Engineer: The target is the transcriptional regulator MraZ from Shewanella denitrificans.

Target sequence: MFRGASAINMDAKGRIAIPMRYRDQLHVHGTGVIVITIDIQSQCLLIYPLQEWELIEAKLLTLSDTNPVERSFKRRLLGHAHECELDSHGRVLVPPTLRQYAGLDKKAMLVGLLNKFELWDEAAWQQQMDDSQTLIQSQDLSSQDRLADFSL

Starting binder: SRALSPEEQARLRAKLARFFPPELVARRMARLRRLGDSDEARRIAQAFRYFEARGLESRRAYQILFDALN

This is the structural model for those sequences.
Amino acid sequence: MFRGASAINMDAKGRIAIPMRYRDQLHVHGTGVIVITIDIQSQCLLIYPLQEWELIEAKLLTLSDTNPVERSFKRRLLGHAHECELDSHGRVLVPPTLRQYAGLDKKAMLVGLLNKFELWDEAAWQQQMDDSQTLIQSQDLSSQDRLADFSL
Amino acid sequence: SRALSPEEQARLRAKLARFFPPELVARRMARLRRLGDSDEARRIAQAFRYFEARGLESRRAYQILFDALN
């Protein structure tokens, strides 16, 4: 399972190095193959180990092709999905269209979210964290159904 | 894309039975039969065929079909 945020650099060719602590998991469970696609709600990329992506694809196959929202959801996730392979140095090339979608330049943030990563432009990640803090501070968390009794 | 054959339905039942209680599996299979050759039945068929083609045998994989047939 993946956790924490790691500041990483994208090289001039658009490659990122996956942090060493995650590479064994990606090779043992997925033969070094990952899938990169867009996030539907945020201007960031999603990175799945291949085995996790196969479960996502199975879920997408159960969605309607005629319901407009479900069709659009499938089209965006599948239409932007790219199978990528880690090279011998643990790097992966992020496709140019995906870099443009997420506004990736040089400084990026790789965020572990249990079964996947998010890949953010570093400044956009900082803005997201500031916005999330403002949102949480503006809310009465006791009024949020699943958060009312949640303790840390 | 077409609905699952009787042989495919028997295999799906056997896979679900490995992980889920018999009475709940029976309800899911009955719902699948009621769907007939609908678009929903064909989507379930595509997902199951995807599992077999990819060798996805885990509880997490079959939970997807179990929930889709709820």

Analyst: All structures and changes in binding described here are computed predictions, not measurements.

Engineer: The first trial is A47H, in the binder's third helix. Does it bind better or worse?

Analyst: Far worse, by prediction. Binder Ala47 only grazes target Ala58, Leu61 and Thr62, and with histidine no reliable binding arrangement emerges. The polar ring may be too large for that space.

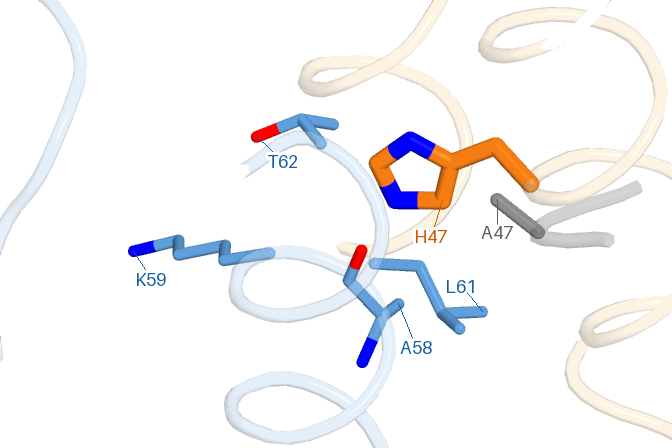
A47H beside target Ala58, Lys59, Leu61 and Thr62, with the old side chain gray, the new one orange and target residues blue. These views use one predicted model apiece and draw its polar contacts as dashes; the text counts only contacts that most of the models share.

Engineer: In what direction, if any, would A47G with R54P move binding?

Analyst: Sharply downward, in the prediction. The binder gives up Ala47's methyl group and Arg54's salt bridge to target Glu54, and its placement becomes uncertain. Glycine and proline both tend to destabilize helices, so either could be responsible.

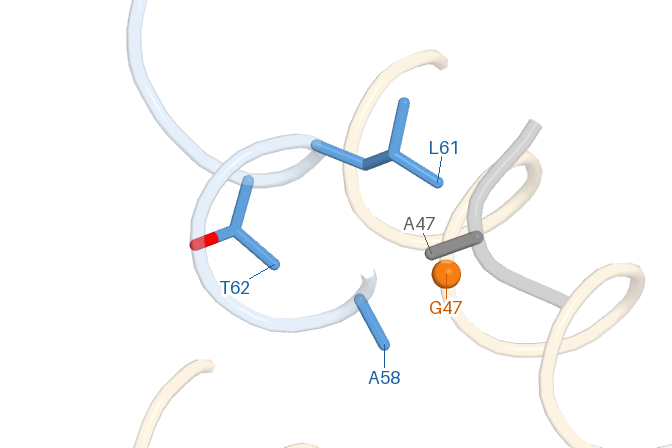
A47G beside target Ala58, Leu61 and Thr62.

Engineer: What would you expect from Y50Q?

Analyst: Expect much weaker binding. Binder Tyr50, on helix 3, lies against target Glu54, Glu57 and Leu61 and hydrogen-bonds to Glu57. The variant has no dependable pose, perhaps because glutamine cannot supply the ring's broad surface.

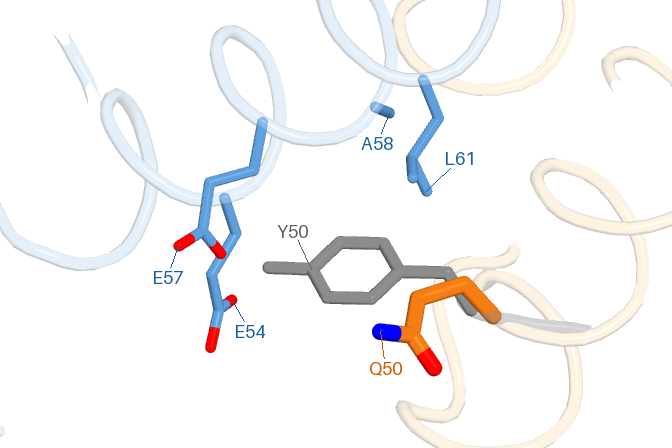
Y50Q with target Glu54, Glu57, Ala58 and Leu61.

Engineer: Is F51W, next along the helix, better or worse?

Analyst: Worse; predicted binding drops. Binder Phe51 rests on target Ala58. Tryptophan may crowd that spot, though the modelled complex is too uncertain to show it.

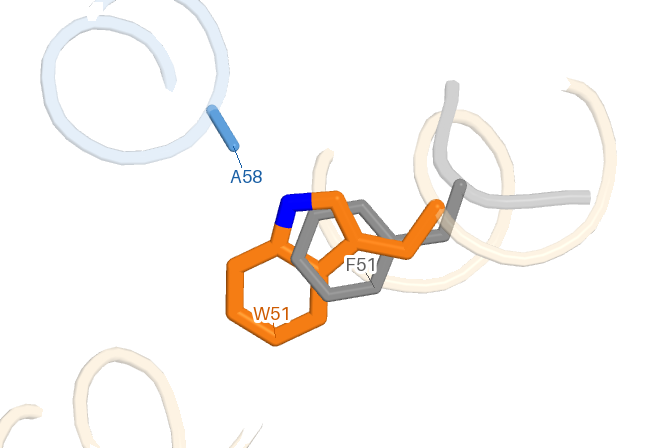
F51W beside target Ala58.

Engineer: Which way would A61L with I64Y, both in helix 4, move binding?

Analyst: Steeply downward, as computed. Binder Ala61 brushes target Leu55, while binder Ile64 fits against target Leu55, Ala58 and Lys59. Enlarging both leaves no convincing pose, possibly through crowding, but their effects cannot be separated.

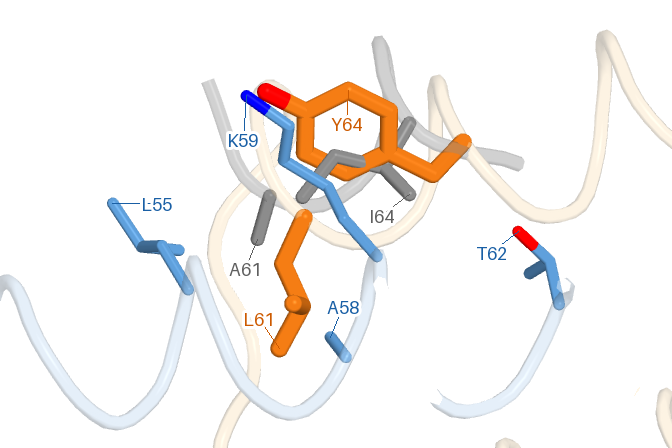
I64Y and A61L with target Leu55, Ala58, Lys59 and Thr62.

Engineer: What should I expect from Q46Y?

Analyst: Expect weaker binding, likely. Binder Gln46, in helix 3, hardly reaches target Leu61, and the tyrosine variant cannot be placed reliably. That faint contact does not explain the loss.

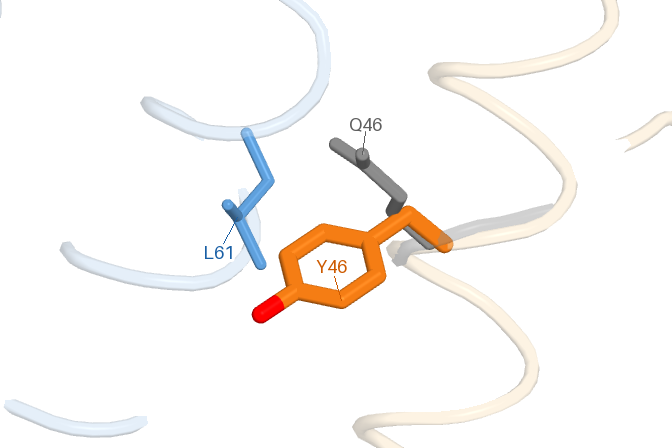
Q46Y beside target Leu61.

Engineer: I'm considering ordering R43Y with Y50H. Better or worse?

Analyst: Far worse, by prediction. Binder Arg43, in helix 3, lies along target Thr62, Leu63 and Ser64, hydrogen-bonding to the backbone of the first two. Replacing it together with binder Tyr50 alters two hydrogen-bonding positions and leaves the pose unresolved, so neither takes the blame alone.

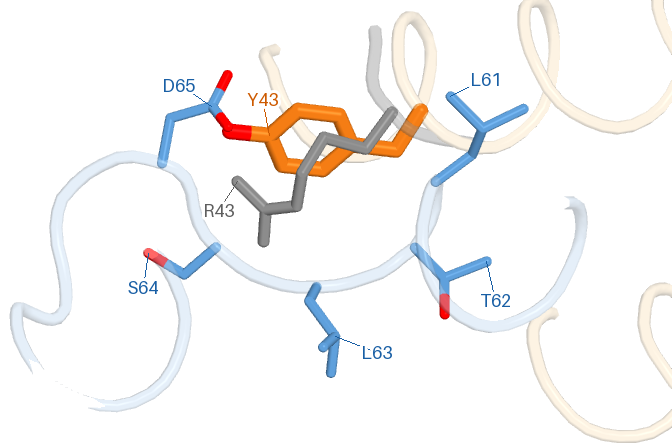
R43Y with target Leu61, Thr62, Leu63, Ser64 and Asp65.

Engineer: Does R54K move binding in either direction?

Analyst: Predicted binding stays about level. Lysine at this helix 3 position keeps the salt bridge to target Glu54, suggesting that either positive side chain serves. The starting sequence remains the working design.

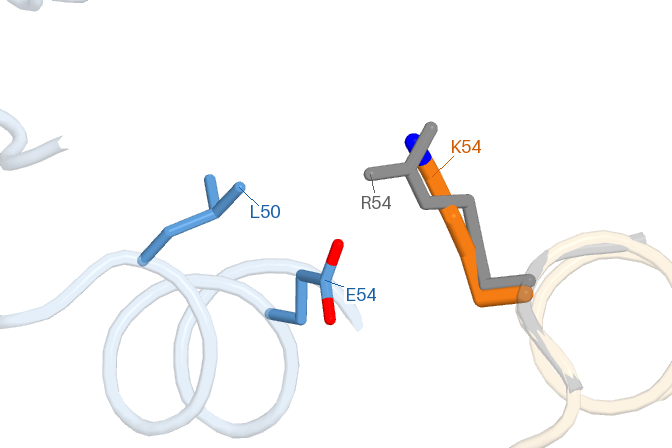
R54K beside target Leu50 and Glu54.

Engineer: And what would you expect from R54D?

Analyst: Expect much weaker binding. Aspartate puts a negative charge where arginine pairs with target Glu54, and no trustworthy pose results. Since lysine is tolerated, the charge reversal is the likely cause.

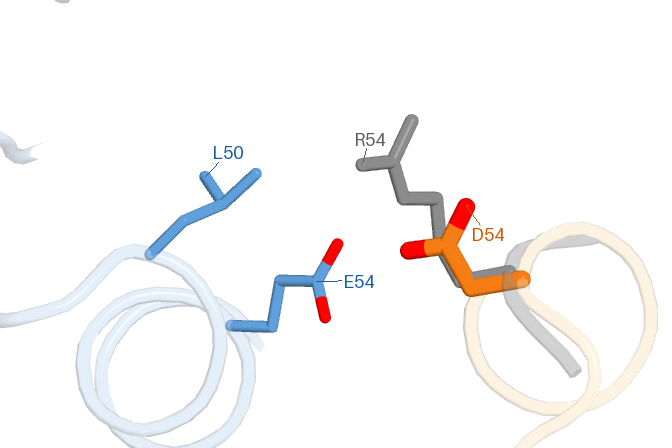
R54D laid onto the earlier design's pose, beside target Leu50 and Glu54.

Engineer: Does A47V bind better or worse than the working design?

Analyst: Far better; predicted binding improves greatly. Binder Val47 settles against target Leu61, which alanine only skims, although binder Arg43 loses its hydrogen bond to the target's Leu63 backbone. Valine plausibly fills a small hydrophobic gap that cannot accommodate histidine. A47V enters the working design.

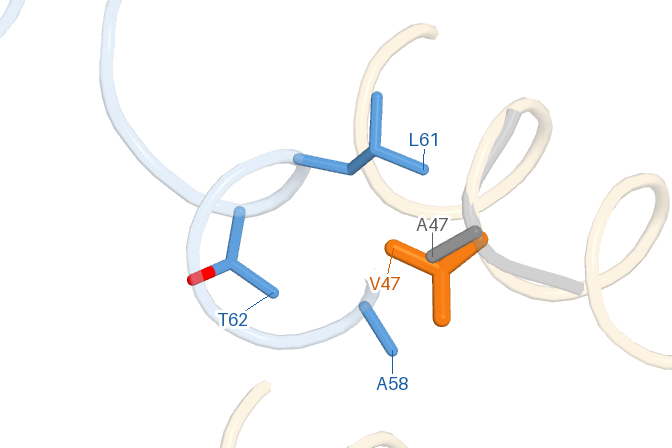
A47V beside target Ala58, Leu61 and Thr62.

Engineer: Where would Q46I with R60N take binding?

Analyst: Far downward, in the prediction. Binder Gln46 scarcely meets target Leu61, but binder Arg60, in helix 4, forms a salt bridge with target Glu52 and leans on target Leu55. The variant has no clear placement. Short, neutral asparagine cannot keep that bridge, a plausible cause that this trial does not isolate.

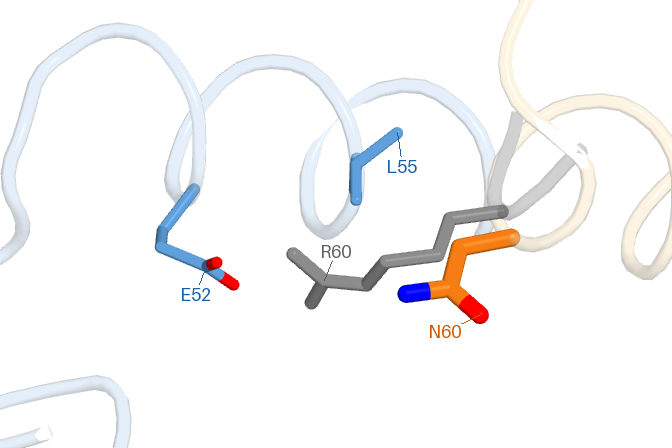
R60N beside target Glu52 and Leu55.

Engineer: What would you expect from L56M, in the loop between helices 3 and 4?

Analyst: Expect stronger binding, probably. Leucine contacts target Glu54, whereas methionine also reaches target Leu55, and binder Arg54 now nestles against its salt-bridge partner. The flexible, unbranched chain may follow this surface more closely. The replacement is carried forward.

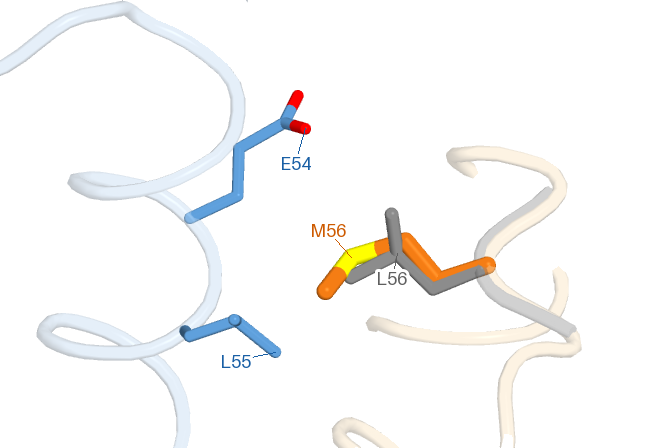
L56M beside target Glu54 and Leu55.

Engineer: Is L24A with F51I better or worse?

Analyst: Better; computed binding improves. Binder position 24, in helix 2, has no lasting target contact before or after. Binder Ile51 touches target Ala58 less than phenylalanine does, but binder Tyr50 gains contact with that alanine, and binder Val47 with target Thr62. A smaller residue at 51 may let its neighbours settle closer, though neither replacement can be credited alone. Both join the working design.

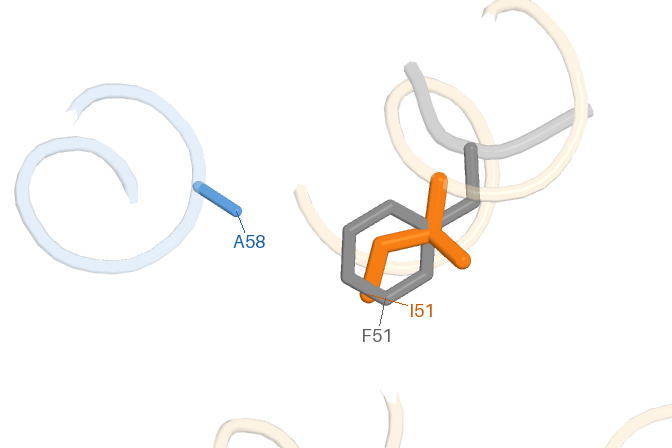
F51I beside target Ala58.

Engineer: In what direction would R43S with A61S move binding?

Analyst: Strongly downward, as modelled. Binder Arg43 hydrogen-bonds to the target's Thr62 backbone and rests against target Ser64; serine loses both contacts and merely brushes target Leu61 and Leu63. Binder position 61 grazes target Leu55 either way. That points toward the lost arginine, without proving it.

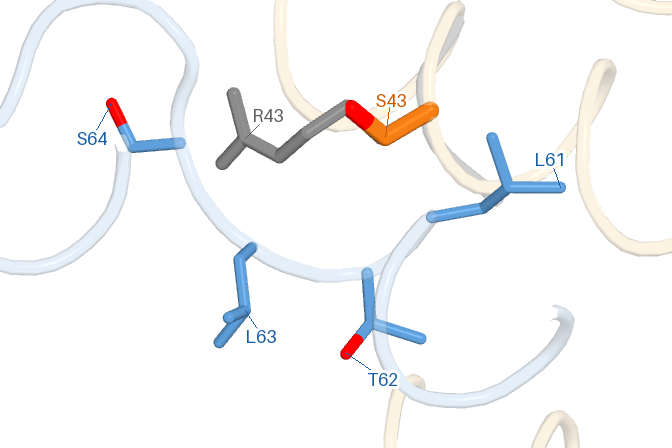
R43S with target Leu61, Thr62, Leu63 and Ser64.

Engineer: What do you expect if Y50F is applied?

Analyst: Expect weaker binding. Phenylalanine still covers target Glu57, Ala58 and Leu61, but loses the hydrogen bond to Glu57 and the contact with target Glu54. Tyrosine's hydroxyl therefore seems to matter alongside its ring, and tyrosine stays.

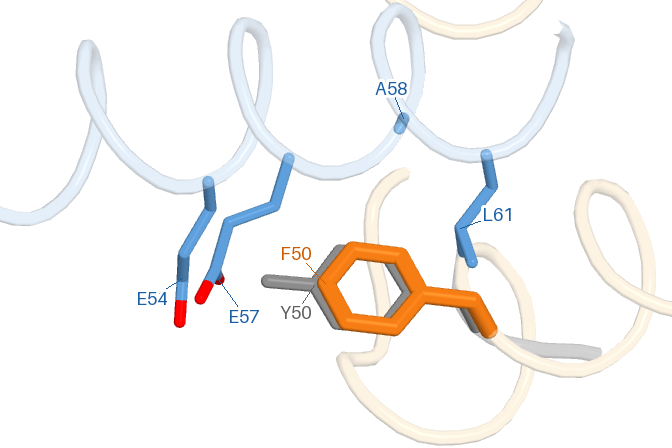
Y50F with target Glu54, Glu57, Ala58 and Leu61.

Engineer: Would V47M bind better or worse than the working design?

Analyst: Far worse; predicted binding drops. Methionine contacts target Leu61 and Thr62 as valine does, and binder Arg43, Gln46 and Ile51 even gain contact with target Thr62, Leu61 and Ala58, respectively. The contacts do not explain the drop, though the longer chain may fit only with strain. Valine stays.

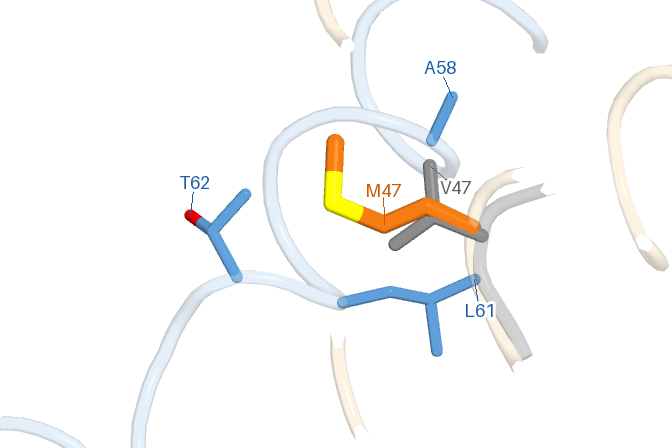
V47M beside target Ala58, Leu61 and Thr62.

Engineer: Which design is best overall?

Analyst: The one carrying L24A, A47V, F51I and L56M. It is predicted to bind far better than the start, with a confidently modelled interface.

Final sequence: SRALSPEEQARLRAKLARFFPPEAVARRMARLRRLGDSDEARRIAQVFRYIEARGMESRRAYQILFDALN

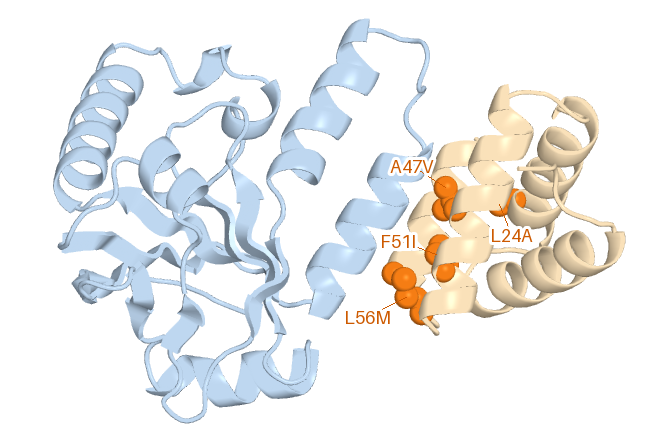
The final complex, with the target pale blue, the binder pale orange and side chains that differ from the start as orange spheres.

Engineer: What does this target want from a binder?

Analyst: The predictions favor close hydrophobic packing over target Leu55, Ala58 and Leu61, bordered by polar contacts. On the binder, that means compact valine at 47, flexible methionine at 56 and the original isoleucine at 64. Binder Tyr50 supplies both a ring for packing and a hydroxyl for target Glu57. Isoleucine at binder position 51 is favored too, though tested only together with L24A.

They also favor positive charges facing the target's acidic residues: arginine or lysine at binder position 54 for target Glu54 and, less certainly, binder Arg60 for target Glu52. Binder Arg43 appears worth keeping for its reach to the target's Thr62 backbone.

On the binder, they disfavor histidine or methionine at 47, large aromatics such as tyrosine at 46 or tryptophan at 51, a negative charge at 54 and, probably, helix-breaking residues in helix 3. Extra contacts alone do not ensure better predicted binding.